Side-chain changes in a minibinder for a DUF3828 protein

The target is a DUF3828 domain-containing protein from Gammaproteobacteria.

Target sequence: MKIILLFLAALASFTVHAQPPSQTVEQTVRHIYQNYKSDATAPYFGETGERAITSARIQQALILNDNLTLPGNIGWLDYDPVCDCQDFGDLVLESVAITQTDADHADAAVRFRIFQDDKEKTSQTLKMVAENGRWVIDDIVSNLAASYKRLIARMKKRWPL

Starting binder sequence: SDEERERRREILLEMAAEVFAEIKAVKARVIARGVPGDDNDPDVKLYYRLVQIFLNLLDLAEQ

This is the structural model for those sequences.
């Protein structure tokens, strides 16, 4: 009984952790940017749960920000960091260059035009991580983690004990 | 000792989790009463005090 339970627990943990992503990181990144062609219900940066495009670490930050911010206050971000924008047309993805650093980590260098008629292109690097059989965004070079630390520091100073 | 530091960290994080549950409950009351912009409301004041306590517990747990 005791040995069987330990064996099953180990297999369950091992199985969940070992499952490889079903799509390549490039396919995932291209799919993410395809969602910026419509006002429809596509999952954006702020989505949490099974449809999320972000890592567990970013989702934890999103959940904390939601609960640590009252309605009517801006909170963490007032823009969508995937497009580096507050508004978009039909976004045009110009290029994707993948540098995979190990089985579970990759950098995706992307270039895009937020509006089809933009003359200037936006460039950024997505720090991608494999979690639960999916590639997800763990950071964007615009220092999402640093901006969250700044928000937390501001909240600590607002209400002294 | 490293063992005492880890035990202290675990206790502080457990306390932070309890405070976070209270933050969610107070926030729900504030929203239900339609007063999230009223800085003089007792629950809005309690909310911000709980947020400060929560963030301080997280900071202490990292020490």
């Amino acid at each position: 009984m005791k040995i069987i339970l330990l064996f099953l627990a180990a297999l369950a943990s091992f199985t969940v952790h070992a499952q490889p992503p079903s799509q390549t990181v490039e396919q995932t990144v291209r799919h993410i940017y395809q969602n910026y062609k419509s006002d429809a219900t596509a999952p954006y940066f702020g989505e949490t749960g099974e449809r999320a495009i972000t890592s567990a670490r970013i989702q934890q930050a999103l959940i904390l920000n939601d609960n640590l911010t009252l309605p009517g206050n801006i909170g963490w971000l007032d823009y969508d960091p995937v497009c580096d924008c507050q508004d978009f047309g039909d976004l045009v993805l110009e290029s994707v260059a993948i540098t995979q650093t190990d089985a579970d980590h990759a950098d995706a260098a992307v270039r895009f035009r937020i509006f089809q008629d933009d003359k200037e292109k936006t460039s950024q690097t997505l720090k991608m991580v494999a979690e639960n059989g999916r590639w997800v965004i763990d950071d964007i070079v615009s220092n999402l983690a640093a901006s969250y630390k700044r928000l937390i520091a501001r909240m600590k100073k607002r209400w002294p004990l | 000792s490293d063992e005492e530091r880890e035990r202290r960290r675990e206790i502080l994080l457990e306390m932070a989790a309890e405070v976070f549950a209270e933050i969610k409950a107070v926030k729900a009351r504030v929203i239900a009463r339609g007063v999230p912009g009223d800085d003089n409301d007792p629950d809005v004041k309690l909310y911000y005090r709980l947020v400060q306590i929560f963030l301080n517990l997280l900071d202490l747990a990292e020490q």

Every structure here, and the effect of every mutation, is inferred from computation rather than measured.

Q: The binder's Ile23, in its first helix, packs on target Leu68. Its Tyr48, in the second, touches target Leu70, Arg158 and Trp159 and hydrogen-bonds to Asn73. Would Ile23 to Leu with Tyr48 to Leu be worth keeping?

A: No, predicted binding declines, so the starting design remains the reference, the best so far. Leu23 still meets target Leu68, but Leu48 keeps only Trp159, and binder Lys27 loses target Leu70. Losing the tyrosine's reach and hydroxyl is a plausible cause, though the mutations are not separated.

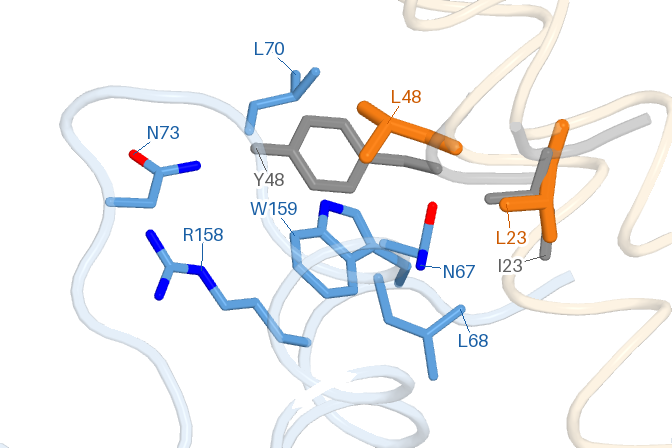
Tyr48 to Leu and Ile23 to Leu near target Leu68, Asn73 and Trp159, with old side chains gray, new ones orange and target residues blue. Here and below, any dashes link polar atoms that lie close in one sampled model; the discussion ignores those that don't recur across predictions.

Q: In the second helix, Gln52 hydrogen-bonds to the backbone of target Lys156 and packs on Lys156 and Leu161, while Phe54 covers target Leu64 and Leu68. Does Gln52 to Arg with Phe54 to Met give better predicted affinity than the reference?

A: No, poorer. Arg52 bonds to the backbone of target Trp159 instead and lies against Pro160 and Leu161. Met54 retains only Leu68, and binder Asp39 gains target Trp159. Arginine's charge may be unwelcome near target Lys156, but either mutation could be responsible.

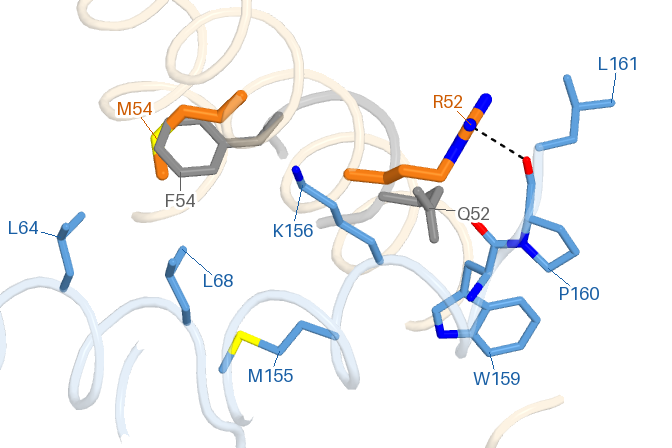
Gln52 to Arg and Phe54 to Met, with target Leu64, Leu68, Lys156 and Trp159.

Q: Ile53, in the second helix, has no steady target contact. Might the Ile53 to Phe mutant be expected to bind more poorly?

A: No, binding should be similar, and the reference stands. The ring finds no lasting partner either, which probably explains the indifference.

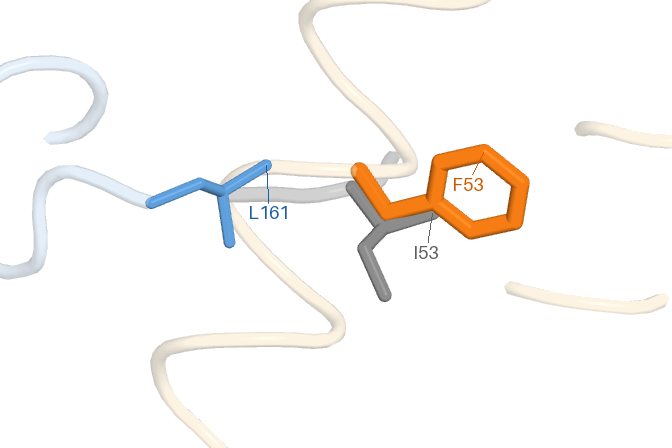
Ile53 to Phe, with target Leu161.

Q: Tyr47, in the second helix, packs on target Leu68 and Leu70 and hydrogen-bonds to the backbone of Asn67, Leu68 and Thr69. If Tyr47 to Ala were adopted, would it be worth keeping?

A: No, predicted binding falls sharply, and the mutant cannot be placed reliably on the target. Alanine removes both ring and hydroxyl, presumably leaving a gap where the target's helix turns into a loop.

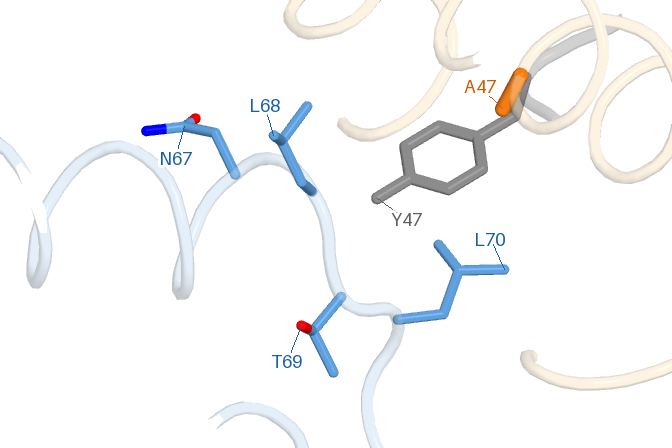
Tyr47 to Ala, laid onto the reference pose beside target Asn67 through Leu70.

Q: Asn56, in the second helix, only grazes target Leu161. Does Asn56 to Leu improve on the reference's predicted affinity?

A: No, it is about equal, and the mutation is left behind. Leu56 makes no steady contact, so its added hydrophobic surface apparently goes unused.

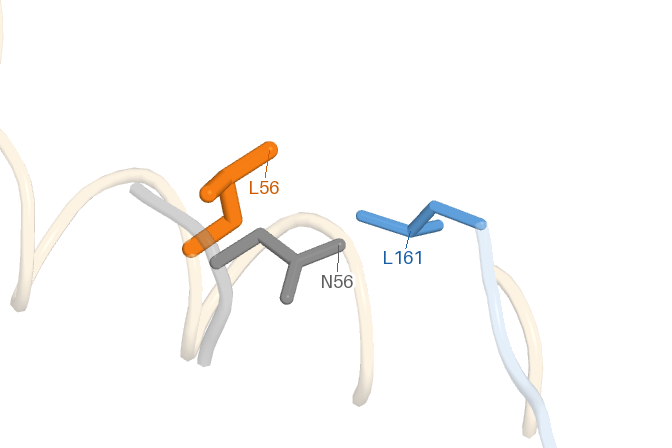
Asn56 to Leu, with target Leu161.

Q: Phe20, in the first helix, rests on target Leu64 and Asn67. Leu55, in the second, rests on target Ile152, Met155 and Lys156. Might Phe20 to Tyr with Leu55 to Ile be expected to bind more poorly?

A: Yes, much poorer binding is expected, with no dependable bound arrangement. An added hydroxyl or a differently branched side chain could disturb these largely hydrophobic contacts, but this mutant cannot apportion the blame.

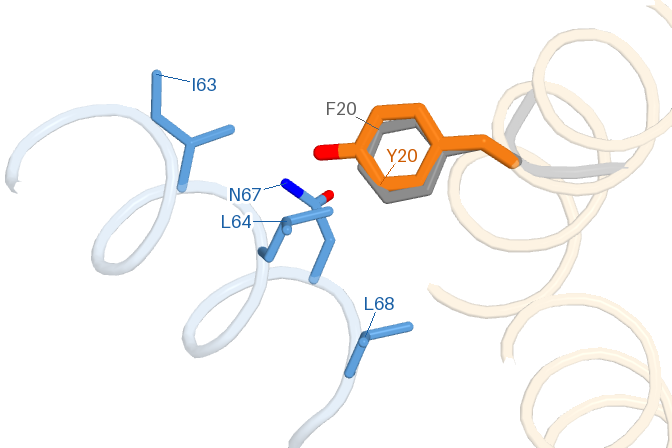
Phe20 to Tyr, laid onto the reference pose near target Leu64 and Asn67.

Q: Glu14, in the first helix, has no steady target contact, while Tyr47 has its backbone hydrogen bonds and its packing on target Leu68 and Leu70. Would Glu14 to Arg with Tyr47 to Phe be worth keeping?

A: Yes, predicted binding improves, and this mutant becomes the reference. Phe47 gives up the hydrogen bonds but packs on target Leu68, Thr69 and Leu70, and binder Val44 gains Leu70. Arg14 makes no steady contact. The ring seems to suffice without its hydroxyl, though either mutation could supply the gain.

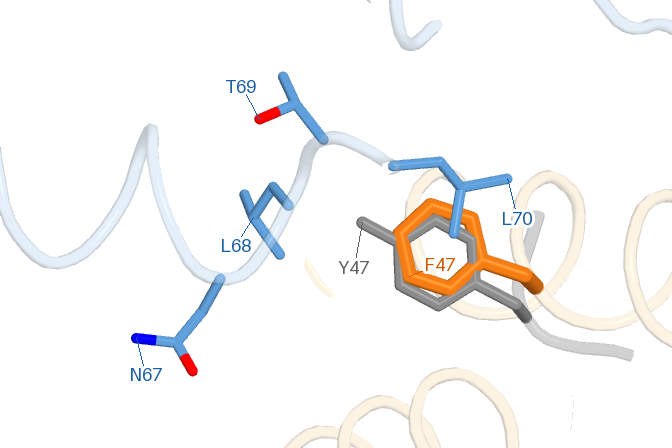
Tyr47 to Phe, with target Asn67 through Leu70.

Q: Phe54 sits against target Leu64 and Leu68. Does Phe54 to Trp give better predicted affinity than the reference?

A: No, poorer. Trp54 touches the same leucines, so the contacts do not explain the decline. The larger ring may simply fit less comfortably.

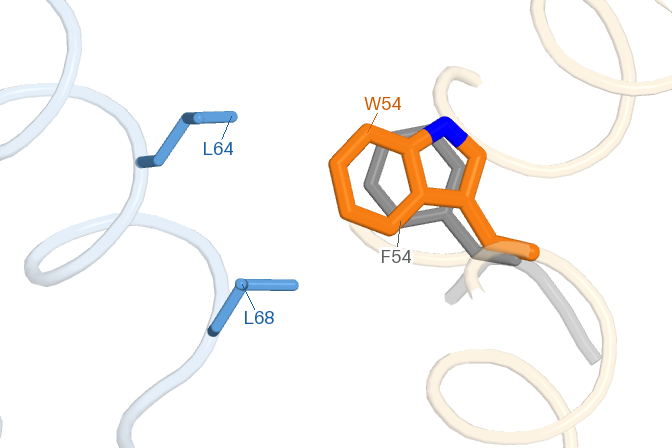
Phe54 to Trp, with target Leu64 and Leu68.

Q: In the second helix, Arg49 brushes target Pro160 and Leu161, and Val51 packs on target Leu68 and Met155. Might Arg49 to Asn with Val51 to Ile be expected to bind more poorly?

A: Yes, poorer binding is expected. Asn49 just reaches target Trp159, and Ile51 keeps only Leu68. Binder Phe47 and Phe54 lose target Thr69 and Leu68 respectively, and binder Gln52 loses its bond to target Lys156. Extra bulk at 51 may push the partners apart, though Asn49 could contribute.

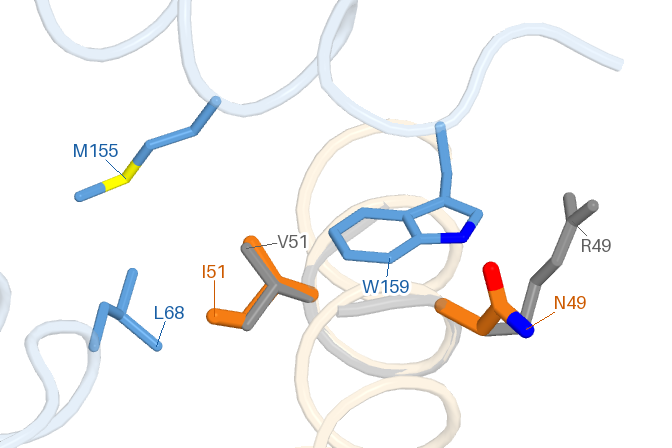
Val51 to Ile and Arg49 to Asn near target Leu68, Met155 and Trp159, with the reference binder laid onto the new pose.

Q: Phe47 lies against target Leu68, Thr69 and Leu70. If Phe47 to Arg were adopted, would it be worth keeping?

A: No, predicted binding drops steeply, and no trustworthy pose emerges. A flexible, charged side chain is probably a poor substitute for a flat ring between leucines.

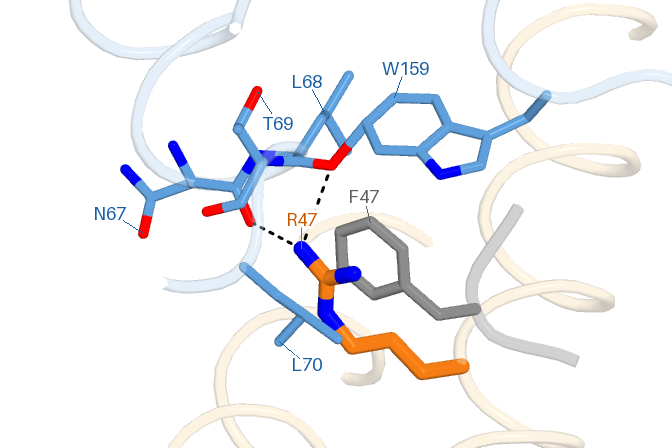
Phe47 to Arg, laid beside target Leu68, Thr69 and Leu70.

Q: Leu55 contacts target Ile152, Met155 and Lys156. Does Leu55 to Ile, on its own, give better predicted affinity?

A: No, poorer. Ile55 meets target Trp76 instead, suggesting that the binder has shifted, and binder Gln52 loses a backbone bond to target Trp159. Isoleucine branches close to the backbone, which may suit both the helix and this surface less well.

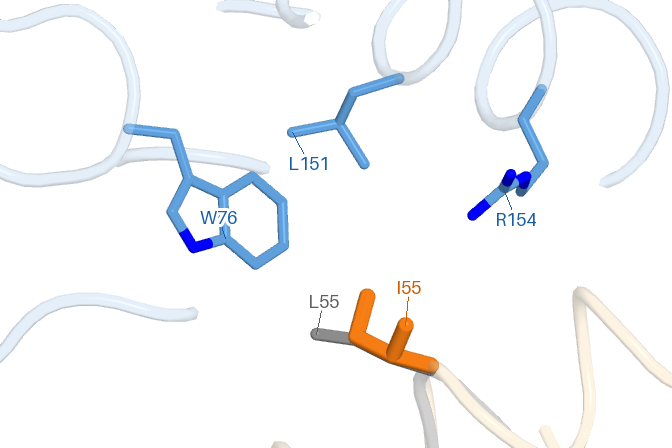
Leu55 to Ile near target Trp76, Leu151 and Arg154, with the reference binder laid onto the new pose.

Q: Phe47 packs on target Leu68 through Leu70, while Tyr48 touches target Leu70 and Trp159 and bonds to Asn73. Might Phe47 to Leu with Tyr48 to Trp be expected to bind more poorly?

A: Yes, far poorer binding is expected, and the mutant's placement is uncertain. Leucine lacks the ring that position 47 seems to need, and tryptophan lacks tyrosine's hydroxyl. Either loss could matter.

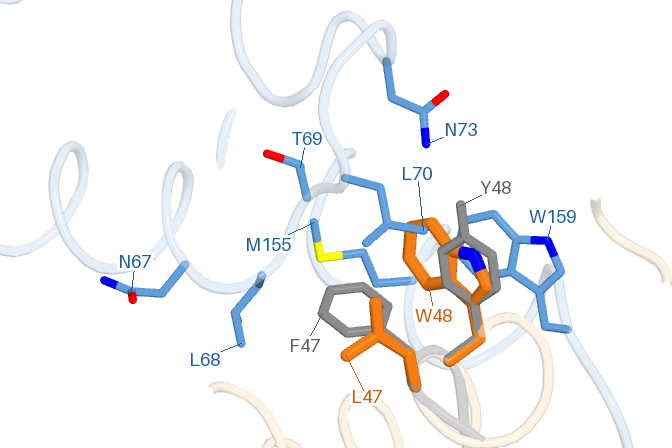
Tyr48 to Trp and Phe47 to Leu, laid onto the reference pose near target Leu70, Asn73 and Trp159.

Q: Phe20 now touches target Asn67 and Leu68, and Gln52 packs on target Lys156 and Trp159, bonding to the backbone of both. Would Phe20 to Leu with Gln52 to Val be worth keeping?

A: Yes, predicted binding improves, making this the reference. Leu20 meets target Leu64, and Val52 nestles against Met155, Lys156 and Leu161. Binder Asp39 gains target Trp159, binder Tyr48 gains target Met155, and binder Asn56 bonds to target Lys156, although binder Leu55 loses Met155 and Lys156. Compact hydrophobic side chains may seat the binder better, but neither mutation can claim sole credit.

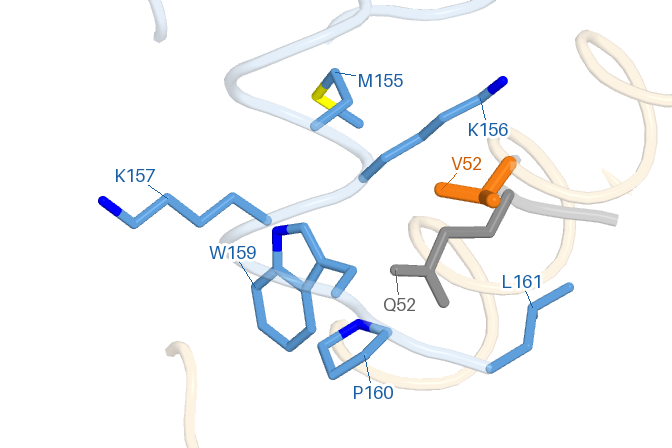
Gln52 to Val, with target Met155, Lys156, Trp159 and Leu161.

Q: Phe47 still packs on target Leu68, Thr69 and Leu70. Does reverting it, Phe47 to Tyr, give better predicted affinity?

A: No, poorer. The hydrogen bonds to the backbone of target Asn67, Leu68 and Thr69 return, while binder Val52 loses target Met155. This single mutation isolates the hydroxyl, whose bonds perhaps fail to repay the cost of taking it out of water.

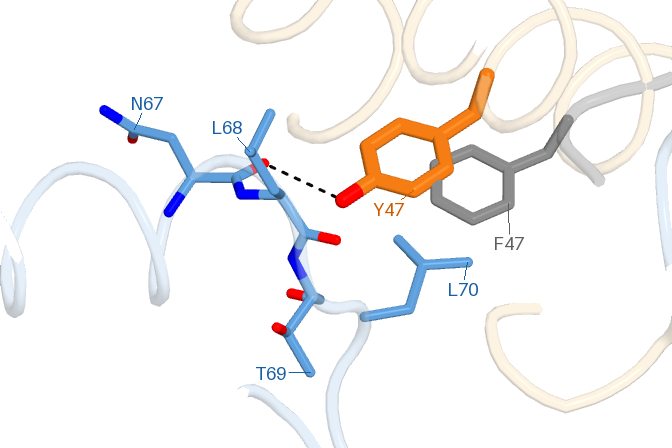
Phe47 to Tyr, with the target stretch from Asn67 to Leu70.

Q: Phe54 spans target Leu64 and Leu68. Might Phe54 to Met alone be expected to bind more poorly?

A: No, binding should be similar, and the reference keeps Phe54. Met54 touches only Leu64, but a flexible hydrophobic chain apparently suffices. This hints that Arg52 caused the earlier paired decline, although the background differs.

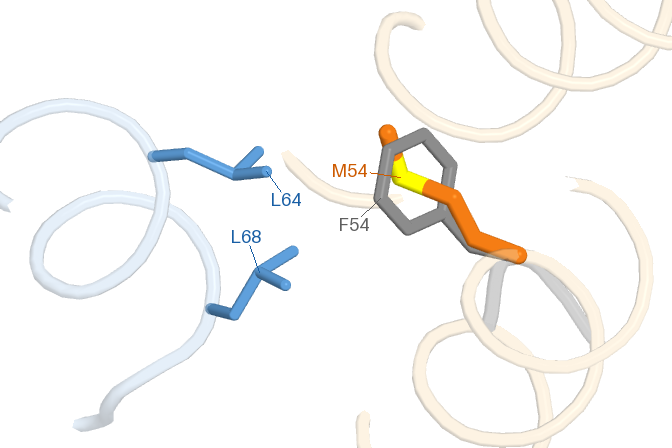
Phe54 to Met, with target Leu64 and Leu68.

Q: Pro36, in the loop between the binder's helices, skims target Leu70, Pro71 and Asn73. Val52 packs on target Met155, Lys156 and Leu161. Would Pro36 to Tyr with Val52 to Arg be worth keeping?

A: No, predicted binding declines. Tyr36 packs on target Leu70 and Pro71. Arg52 bonds to the backbone of target Lys156 and Trp159 and touches Pro160 and Leu161. Binder Leu55 regains target Met155, but binder Tyr48 loses it, and binder Lys27 and Val44 lose target Leu70. Arginine again looks suspect, though removing proline could also loosen the loop.

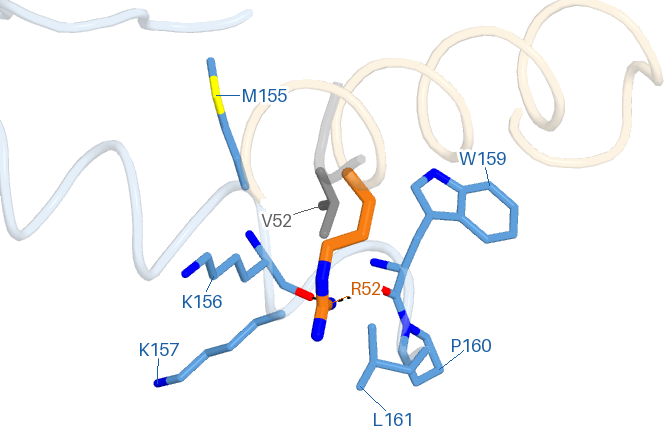
Val52 to Arg, with target Met155, Lys156, Trp159 and Leu161.

Q: Leu55 now makes only glancing contact with target Leu68, Tyr148 and Ile152. Does Leu55 to Tyr give better predicted affinity?

A: Yes, better, and the mutant becomes the reference. Tyr55 packs on all three, although binder Val51 loses target Met155. The longer aromatic side chain probably fills space between two target helices that leucine leaves open.

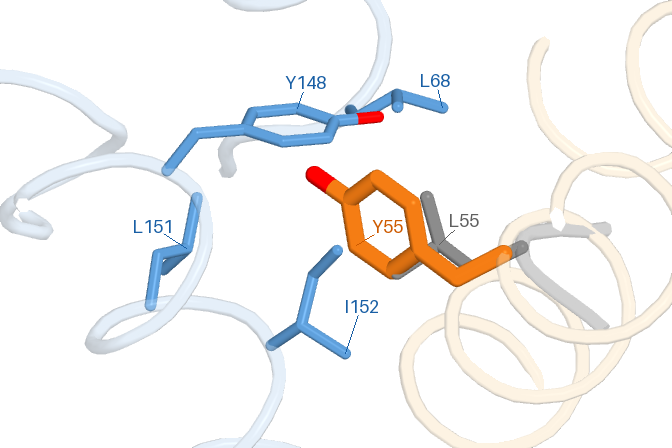
Leu55 to Tyr, with target Leu68, Tyr148, Leu151 and Ile152.

Q: Val30, in the first helix, rests on target Leu70, and Leu58, in the second, brushes target Tyr148. Might Val30 to Gln with Leu58 to Phe be expected to bind more poorly?

A: Yes, much poorer binding is expected. Gln30 scarcely reaches Leu70, and Phe58 meets target Phe7, near the N-terminus. Target Pro71 passes from binder Pro36 to Lys27, and binder Val44 gains target Trp159. The complex seems rearranged, perhaps through polarity at 30, bulk at 58, or both.

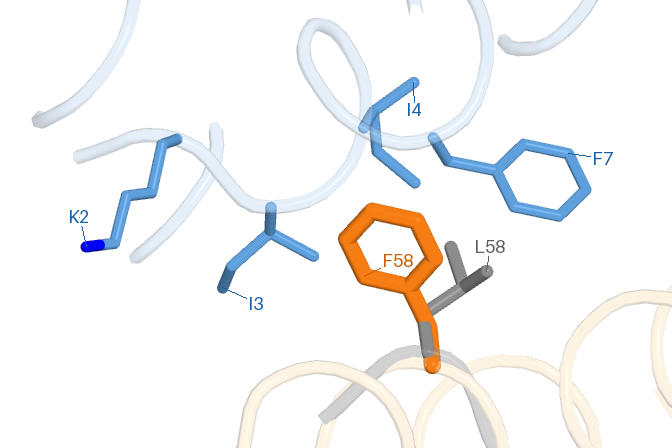
Leu58 to Phe near target Ile3, Ile4 and Phe7, with the reference binder laid onto the new pose.

The best design carries Glu14 to Arg, Phe20 to Leu, Tyr47 to Phe, Gln52 to Val and Leu55 to Tyr. It is predicted to bind far better than the start, with a confidently modelled interface.

Final binder sequence: SDEERERRREILLRMAAEVLAEIKAVKARVIARGVPGDDNDPDVKLFYRLVVIFYNLLDLAEQ

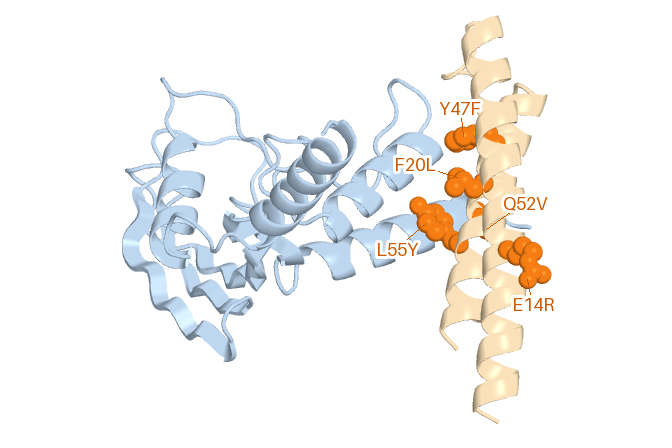
The final complex, with the target pale blue, the binder pale orange and side chains that differ from the start as orange spheres.

The predictions favor a largely hydrophobic binder face covering the target from Leu64 to Pro71 and from Tyr148 to Leu161. Binder position 47 wants an aromatic ring against target Leu68 and Leu70, with Phe ahead of Tyr. Position 55 favors Tyr reaching target Leu68, Tyr148 and Ile152, and position 54 accepts Phe or Met. With less certainty, since these change only in pairs, the predictions favor Tyr48 bridging target Leu70, Asn73 and Trp159, along with Leu20 and small valines at 30, 51 and 52.

Polar contacts, never tested directly, frame this face. Binder Lys27 bonds to the backbone of target Asp66 and Thr69, and binder Asp39 and Asp59 form salt bridges with target Arg158 and Lys156 respectively.

The predictions argue against Ala or Arg at 47, Trp at 54 and Ile at 55, and more tentatively against Leu at 47 and Arg at 52. Extra hydrophobic bulk at 53 or 56 brings no computed gain, and added hydrogen bonds do not by themselves improve predicted binding.